# Fitting a nanobody to an acidic helical surface of Jac1

An acidic helical surface poses a chemical problem: a binder must cover its exposed hydrophobic side chains without stranding nearby carboxylates away from water or hydrogen-bond partners. Here that surface belongs to Jac1, the mitochondrial J-type co-chaperone of *Schizosaccharomyces pombe*, and the binder is a nanobody. All structures are computed, so every effect on binding is a prediction, not a measurement.

Target sequence: FHSSSCQSEAKNFYKQFEGDISDPPPKGPFDIDLGALKSSYLRKMKTLHPDVAQGKDAALAQRDSAELSKAYNTLKAPLTRAEYILQLQGINPVSEDISNSDPEFLMEIMDVHENISASRDSPEKLLQLSQENQGRKVQEINEIRKAMESSNWDSALLYVNRLRYWNTIDKILHDL

Starting nanobody: EVQLVESGGGLVQPGGSLTLSCAASGFTFSSNALAWYRQAPGKKRELVAGITSGGSTIYMDSVKGRFTISRDNAKNSVYLQMNSLRAEDTAVYYCATRTFGSYTYMDVWGQGTLVTVSS

The two are predicted to dock like this:
């Protein structure tokens, strides 16, 4: 089986939006202008319009639109964006469970889960827990930004793993 | 006022045992996670053991199997049973708790109790 790693530059999600968004860290900022990203996405999707494409050309347009949508959905969210940037650096973003290296964080995660369970019948307490969790996500995103913009990939991986836990908690709170 | 008071520190020989106690006052104890931290000279303060409001426990690897954290909500107390003590366990031990609404590490701390493990 031939590795597709030799095609990584052609499949770089940032290249799909070249000219409309900045380069990824370390060359550019972690943050993306989401308005510019969305505008670029919508404009490029129009050029993949299937009305003028048939047979082989329609199949290419469908594949290209799927690739563009994957790039957009990956870059628009801080967690998936950060995971993708780590992959560009040759780092597996889910290579190690943070619980093995940070017992204090594991304790915090367990306590948050227990507090959610204890509060499931109180909309007011659940709203407060959700607001607290948003604060945690913002703190982790700030640390990811700092780490990536200073090329500190070990710290970036640490904070990406932490953000993943808070995103899971966010989904739990949303689904209640 | 919220207070945490540690006791039970002292001088002990290697291989010995001590029980640390932390008495809490000024808040409803049963809803709070509690932990023991320690700080050796010239080192950063580190988590030793923690216990959540629901009773789940966490230990740092170097103390696992030797130390046991427990809580008694009726006595508003948390305990650290320390067995098979080693010289590297020498430190000031602090009790800490998380209060409701905190996103960060523990926000209320005791004054600490000294444990010295020496021949």
């Amino acid at each position: 089986f031939h590795s597709s790693s030799c095609q990584s530059e052609a499949k770089n999600f940032y290249k799909q939006f070249e000219g409309d968004i900045s380069d990824p860290p370390p060359k550019g900022p972690f943050d993306i202008d989401l308005g510019a990203l969305k505008s670029s996405y919508l404009r490029k999707m129009k050029t993949l319009h299937p009305d003028v494409a048939q047979g082989k050309d329609a199949a290419l347009a469908q594949r290209d639109s799927a690739e563009l949508s994957k790039a957009y959905n990956t870059l628009k969210a801080p967690l998936t964006r950060a995971e993708y940037i780590l992959q560009l650096q040759g780092i597996n973003p889910v290579s190690e469970d943070i619980s093995n290296s940070d017992p204090e964080f594991l304790m915090e995660i367990m306590d948050v889960h227990e507090n959610i369970s204890a509060s499931r019948d109180s909309p007011e307490k659940l709203l407060q827990l959700s607001q607290e969790n948003q604060g945690r996500k913002v703190q982790e995103i700030n640390e990811i930004r700092k780490a990536m913009e200073s090329s500190n990939w070990d710290s970036a991986l640490l904070y990406v793993n932490r953000l993943r836990y808070w995103n899971t908690i966010d989904k739990i709170l949303h689904d209640l | 006022e919220v207070q945490l008071v540690e006791s039970g520190g002292g001088l002990v020989q290697p291989g010995g045992s001590l029980t640390l106690s932390c008495a809490a006052s000024g808040f409803t104890f049963s809803s709070n996670a509690l932990a023991w931290y320690r700080q050796a000279p010239g080192k950063k303060r580190e988590l030793v053991a923690g216990i959540t409001s629901g009773g789940s426990t966490i230990y740092m690897d170097s103390v696992k199997g030797r130390f046991t954290i427990s809580r008694d909500n009726a006595k508003n107390s948390v305990y650290l049973q320390m067995n098979s003590l080693r010289a590297e366990d020498t430190a000031v031990y602090y009790c800490a708790t998380r209060t409701f609404g905190s996103y960060t590490y523990m926000d209320v701390w005791g004054q600490g109790t000294l444990v010295t493990v020496s021949s």

Numbering is sequential along each chain, not by an antibody scheme. Initially, the nanobody's framework meets target P103 and E104, its CDR2 loop hydrogen-bonds to target D111 and E114, and R98 in CDR3 pairs with target E108. Each mutant is made from, and compared with, the best design so far, called the template.

## A33V/I58V/F100W

In the starting nanobody, A33 of CDR1 grazes target M107 and D111, I58 of CDR2 rests on target P103, L106, M107 and M110, and F100 of CDR3 meets target Q128. The mutant is expected to bind about as well as the template. V33 sits more firmly against its neighbors and W100 adds target E132, but V58 loses target L106, so the effects may cancel.

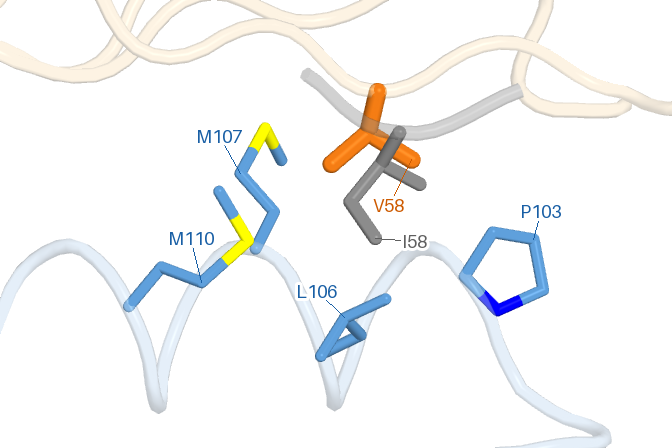
I58V beside target P103, L106, M107 and M110, with the old side chain gray, the new one orange and target residues blue. These views use one predicted model apiece and draw its polar contacts as dashes; the text follows the consensus of the predictions, so the two can differ.

## A33H/I58V/F100W

Histidine now replaces the alanine near target M107 and D111, alongside the same companion replacements. This mutant is expected to be a weaker binder. H33 contacts both residues and hydrogen-bonds to D111, yet it is the only difference from the preceding mutant. Partly burying the polar imidazole may cost more than the bond repays.

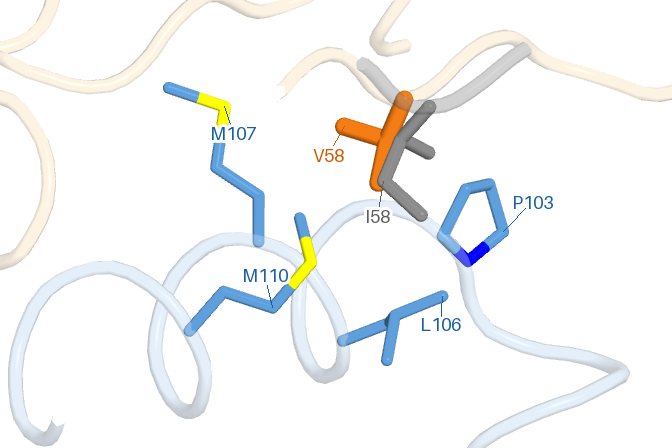
I58V with target P103, L106, M107 and M110.

## A33Y/I58V/F100W

In the same combination, tyrosine takes alanine's place beside target M107 and D111. Predicted binding is essentially unchanged. Y33 lies against both, while W100 meets target Q131 and hydrogen-bonds to E132. Because this larger ring is tolerated, size alone probably does not explain the histidine result.

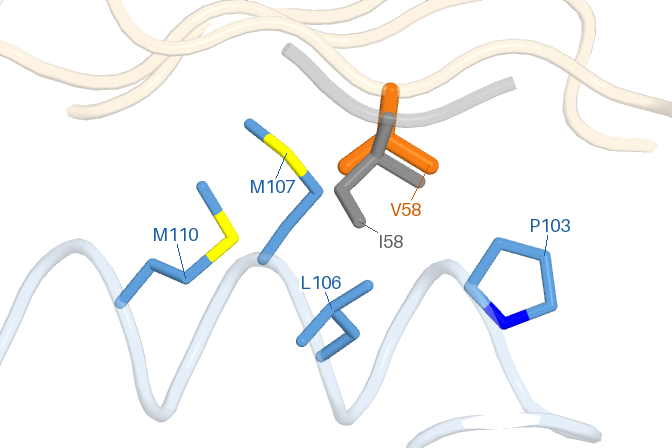
I58V near target P103, L106, M107 and M110.

## F100Y

This replacement adds a hydroxyl to the ring that rests on target Q128. The mutant is expected to be neither a stronger nor a weaker binder, and the starting design remains the template. Y100 has no lasting target contact, but binder T104 gains a hydrogen bond to target Q139, which may compensate.

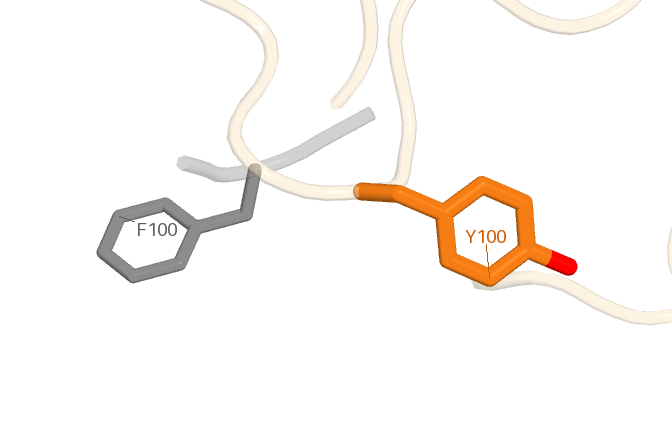
F100Y, with the old binder superimposed on the new pose.

## I58V/S102K

Binder I58, on the hydrophobic patch around target M107, is shortened, and S102, which has no stable target contact, becomes lysine. A stronger binder is expected, and this becomes the template. The nanobody shifts: V58 releases target P103, F100 reaches target E132 and R136, and Y103 meets target Q131. K102 finds no steady partner, so the benefit may come from reseating CDR3, though neither replacement can be credited alone.

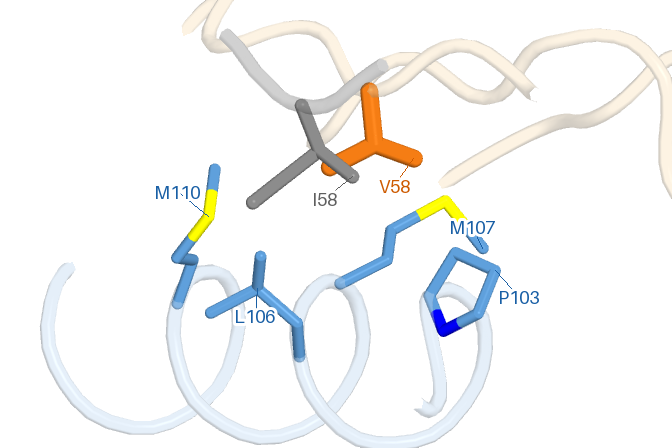
I58V alongside target P103, L106, M107 and M110.

## A33M/T97A/F100W

In the new template, A33 touches target D111, T97 has no steady contact, and F100 lies on target E132 and R136. Expected binding stays about level. M33 adds target M107 and E108, and W100 adds target G135. However, binder Y103 leaves target Q131 and Q134, and Y105 leaves target Q139, perhaps offsetting the new packing.

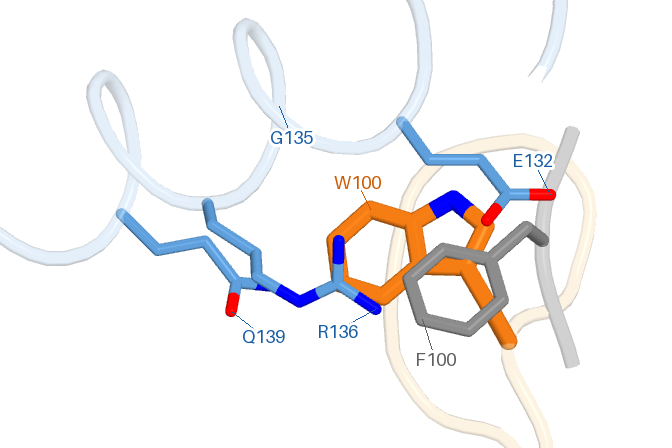
F100W with target E132, G135, R136 and Q139.

## V58M/F100K

Flexible side chains replace V58, on target L106, M107 and M110, and F100, on target E132 and R136. The result is expected to be a weaker binder. M58 trades target L106 for P103, K100 only brushes target Q128 and E132, and binder R98 loses its salt bridge to target E108. Adding positive charge near an acidic surface evidently does not ensure an ion pair.

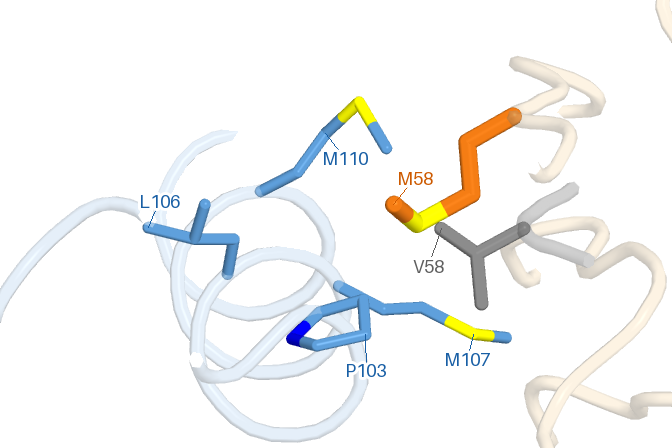
V58M beside target P103, L106, M107 and M110.

## T99L/F100W/K102G/T104H

Among these CDR3 residues, F100 rests on target E132 and R136, T104 skims target G135, and T99 and K102 lack stable contacts. The mutant is expected to be a stronger binder, and all four replacements enter the template. None of the new residues steadily touches Jac1. Instead the pose moves, binder R98 switches from target E108 to E132, and binder Y105 settles on target M107 and E108. The gain is probably indirect, through loop shape.

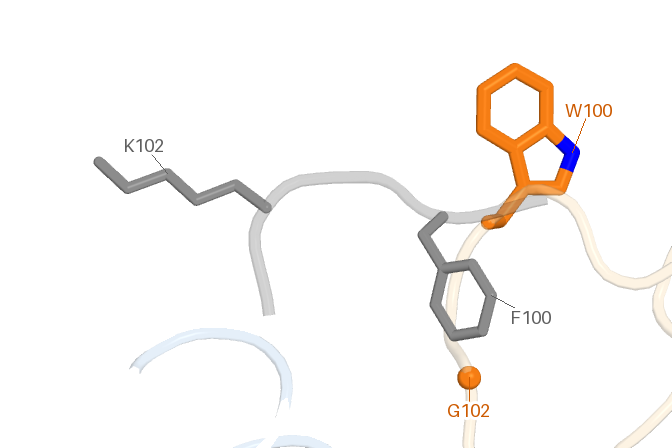
F100W and K102G, with the old binder overlaid on the new pose.

## S31E/N32R/A33W

In CDR1, S31 and N32 have no regular target partners, while A33 lightly touches target M107 and D111. Weaker binding is predicted. E31 forms a salt bridge with target K125 and W33 presses on M107 and D111, but the nanobody moves, separating its A35, L47 and V58 from target M107, E104 and L106, respectively. The new contacts may come at the expense of better ones.

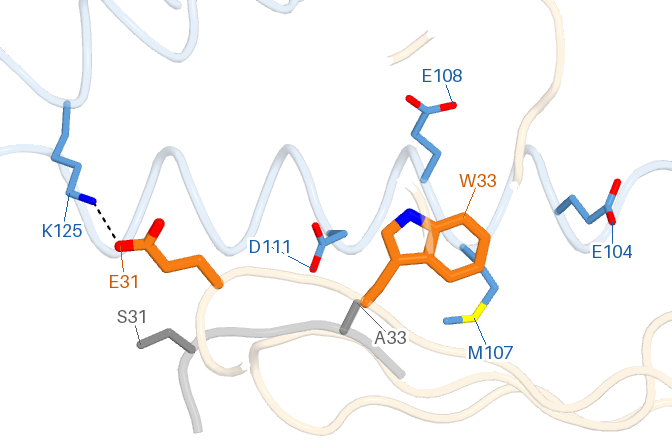
A33W and S31E with target E104, M107, E108, D111 and K125.

## W100F/G102S/H104T

Three CDR3 residues without steady target contacts revert to their starting identities. The mutant is expected to be a weaker binder. Although T104 hydrogen-bonds to target Q139, binder R98 loses target E132 and binder Y105 leaves target M107 and E108. This supports the idea that residues outside the contact surface position their neighbors.

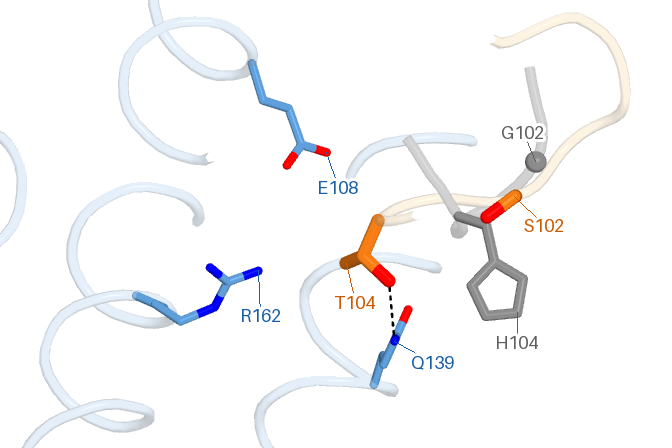
H104T and G102S with target E108, Q139 and R162.

## S31R/G102K

Basic side chains replace S31 and G102, neither of which consistently touches Jac1. The expectation is a weaker binder. K102 makes a backbone hydrogen bond with target R136, but R31 approaches the similarly charged target K125, and framework A35 and Y37 lose packing on target M107 and E104. Repulsion is a plausible cause, though it is not isolated here.

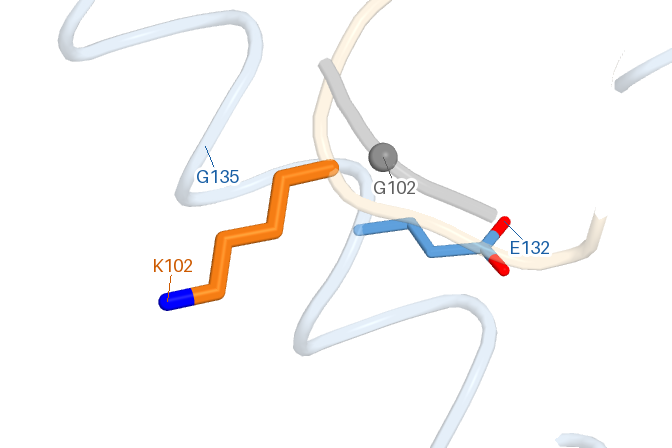
G102K near target E132 and G135.

## G101S/G102K

Adjacent CDR3 glycines are replaced: G101 grazes target E132, and G102 has no stable contact. This mutant is expected to be a stronger binder and becomes the template. K102 lies against target Q131, and its backbone hydrogen-bonds to that of target E132. Binder W100 gains target E132 and G135, although R98 loses its bridge to E132. S101 has no steady partner, but removing the glycines may restrict the loop to a useful shape.

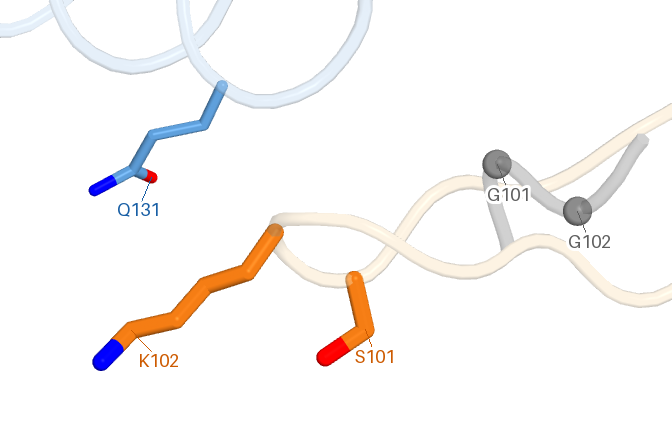
G102K and G101S near target Q131, with the old binder superimposed on the new pose.

## S53H/K102H

Binder S53 hydrogen-bonds to target D111 and N115, while K102 engages target Q131 and the E132 backbone. With histidine at both positions, a weaker binder is expected. The hydrogen bonds persist, H53 adds packing on target E114 and N115, and H102 bonds to target Q131. These contacts do not explain the decline.

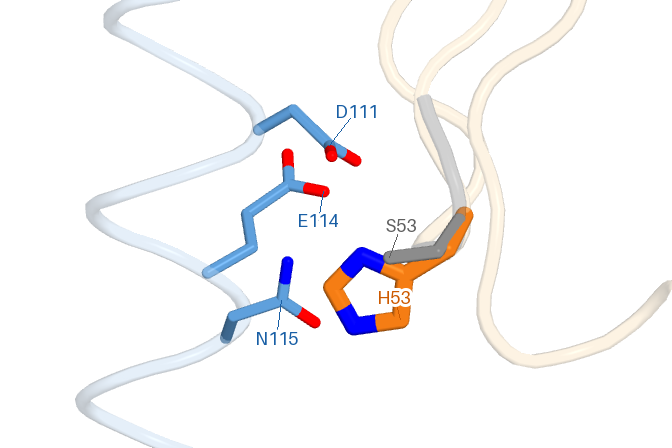
S53H with target D111, E114 and N115.

## G50W/T52Y/S56Y

Aromatic residues replace three small ones in CDR2. G50 skims target M107, T52 and S56 both touch target M110 and hydrogen-bond to E114, and T52 also meets target D111. The mutant is expected to be a far weaker binder. No reliable binding pose emerges, so new contacts cannot be assigned. The rings probably crowd a loop that must approach the helix closely.

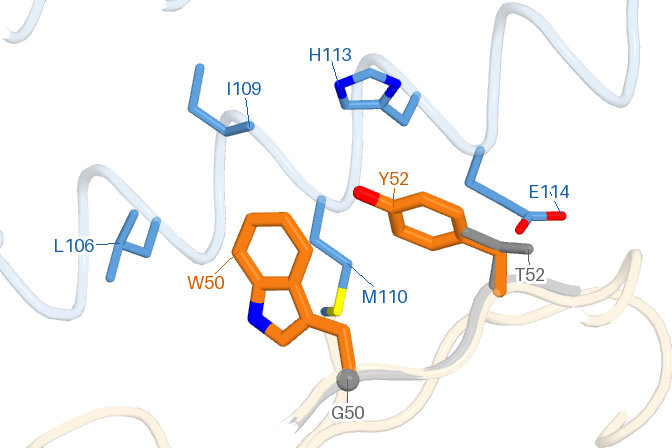
T52Y and G50W with target L106, I109, M110, H113 and E114, the old binder overlaid on the new pose.

## A33Y/L99V/H104T

Binder A33 touches target D111, whereas L99 and H104 lack steady contacts. A slightly weaker binder is expected. Y33 adds target M107 and the binder's S31 backbone bonds to target N115, but V58 loses target L106. V99 and T104 still have no regular partners, and the small decline cannot be traced to one replacement.

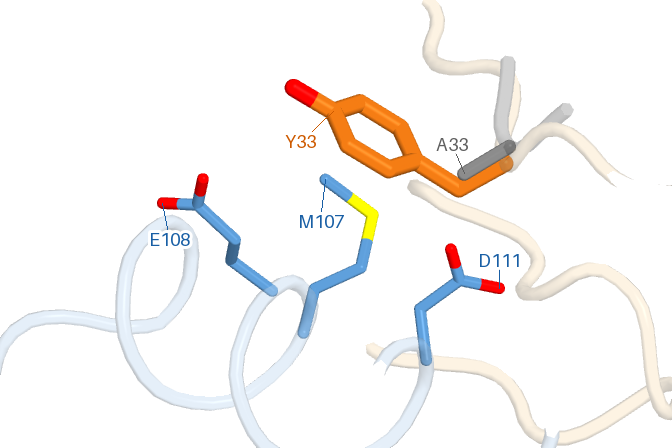
A33Y beside target M107, E108 and D111.

## The final template: I58V/T99L/F100W/G101S/S102K/T104H

The best design is the G101S/G102K mutant, which also carries the surviving earlier replacements. It has a confidently modeled interface and is expected to be a far stronger binder than the starting nanobody.

Final sequence: EVQLVESGGGLVQPGGSLTLSCAASGFTFSSNALAWYRQAPGKKRELVAGITSGGSTVYMDSVKGRFTISRDNAKNSVYLQMNSLRAEDTAVYYCATRLWSKYHYMDVWGQGTLVTVSS

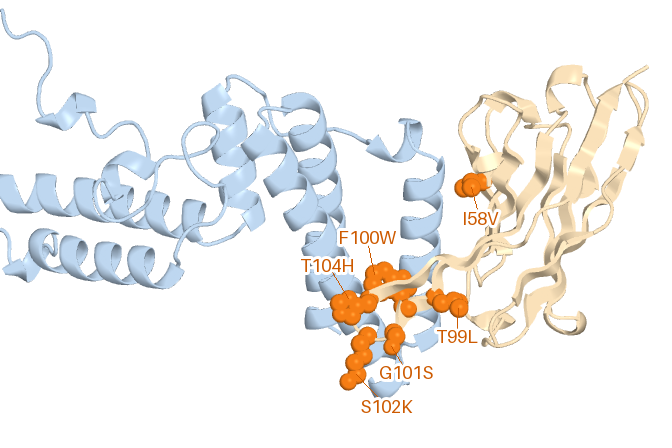
The final complex, with Jac1 pale blue, the nanobody pale orange and side chains that differ from the start as orange spheres.

## What this surface wants from a binder

The predictions favor a compact CDR2, in which T52, S53, G54 and S56 supply hydrogen bonds to target D111, E114 and N115. Beside it, aliphatic V58 covers target L106 and M107, while framework Y37 and L47 hold the region around target P103 and E104.

In CDR3, they favor aromatic packing on the other target helix: W100 on target E132, G135 and R136, Y103 on target Q131 and Q134, and Y105 on target Q139. Binder K102 adds packing and a backbone hydrogen bond. L99, S101 and H104 may help shape the loop, but are supported only in combination.

The models disfavor filling CDR2 with aromatic rings or placing histidine at binder position 33, where other enlargements bring no evident gain. Combinations that put a charge at binder position 31 or lysine at 100 also fare poorly. An added contact is best judged together with the contacts it displaces.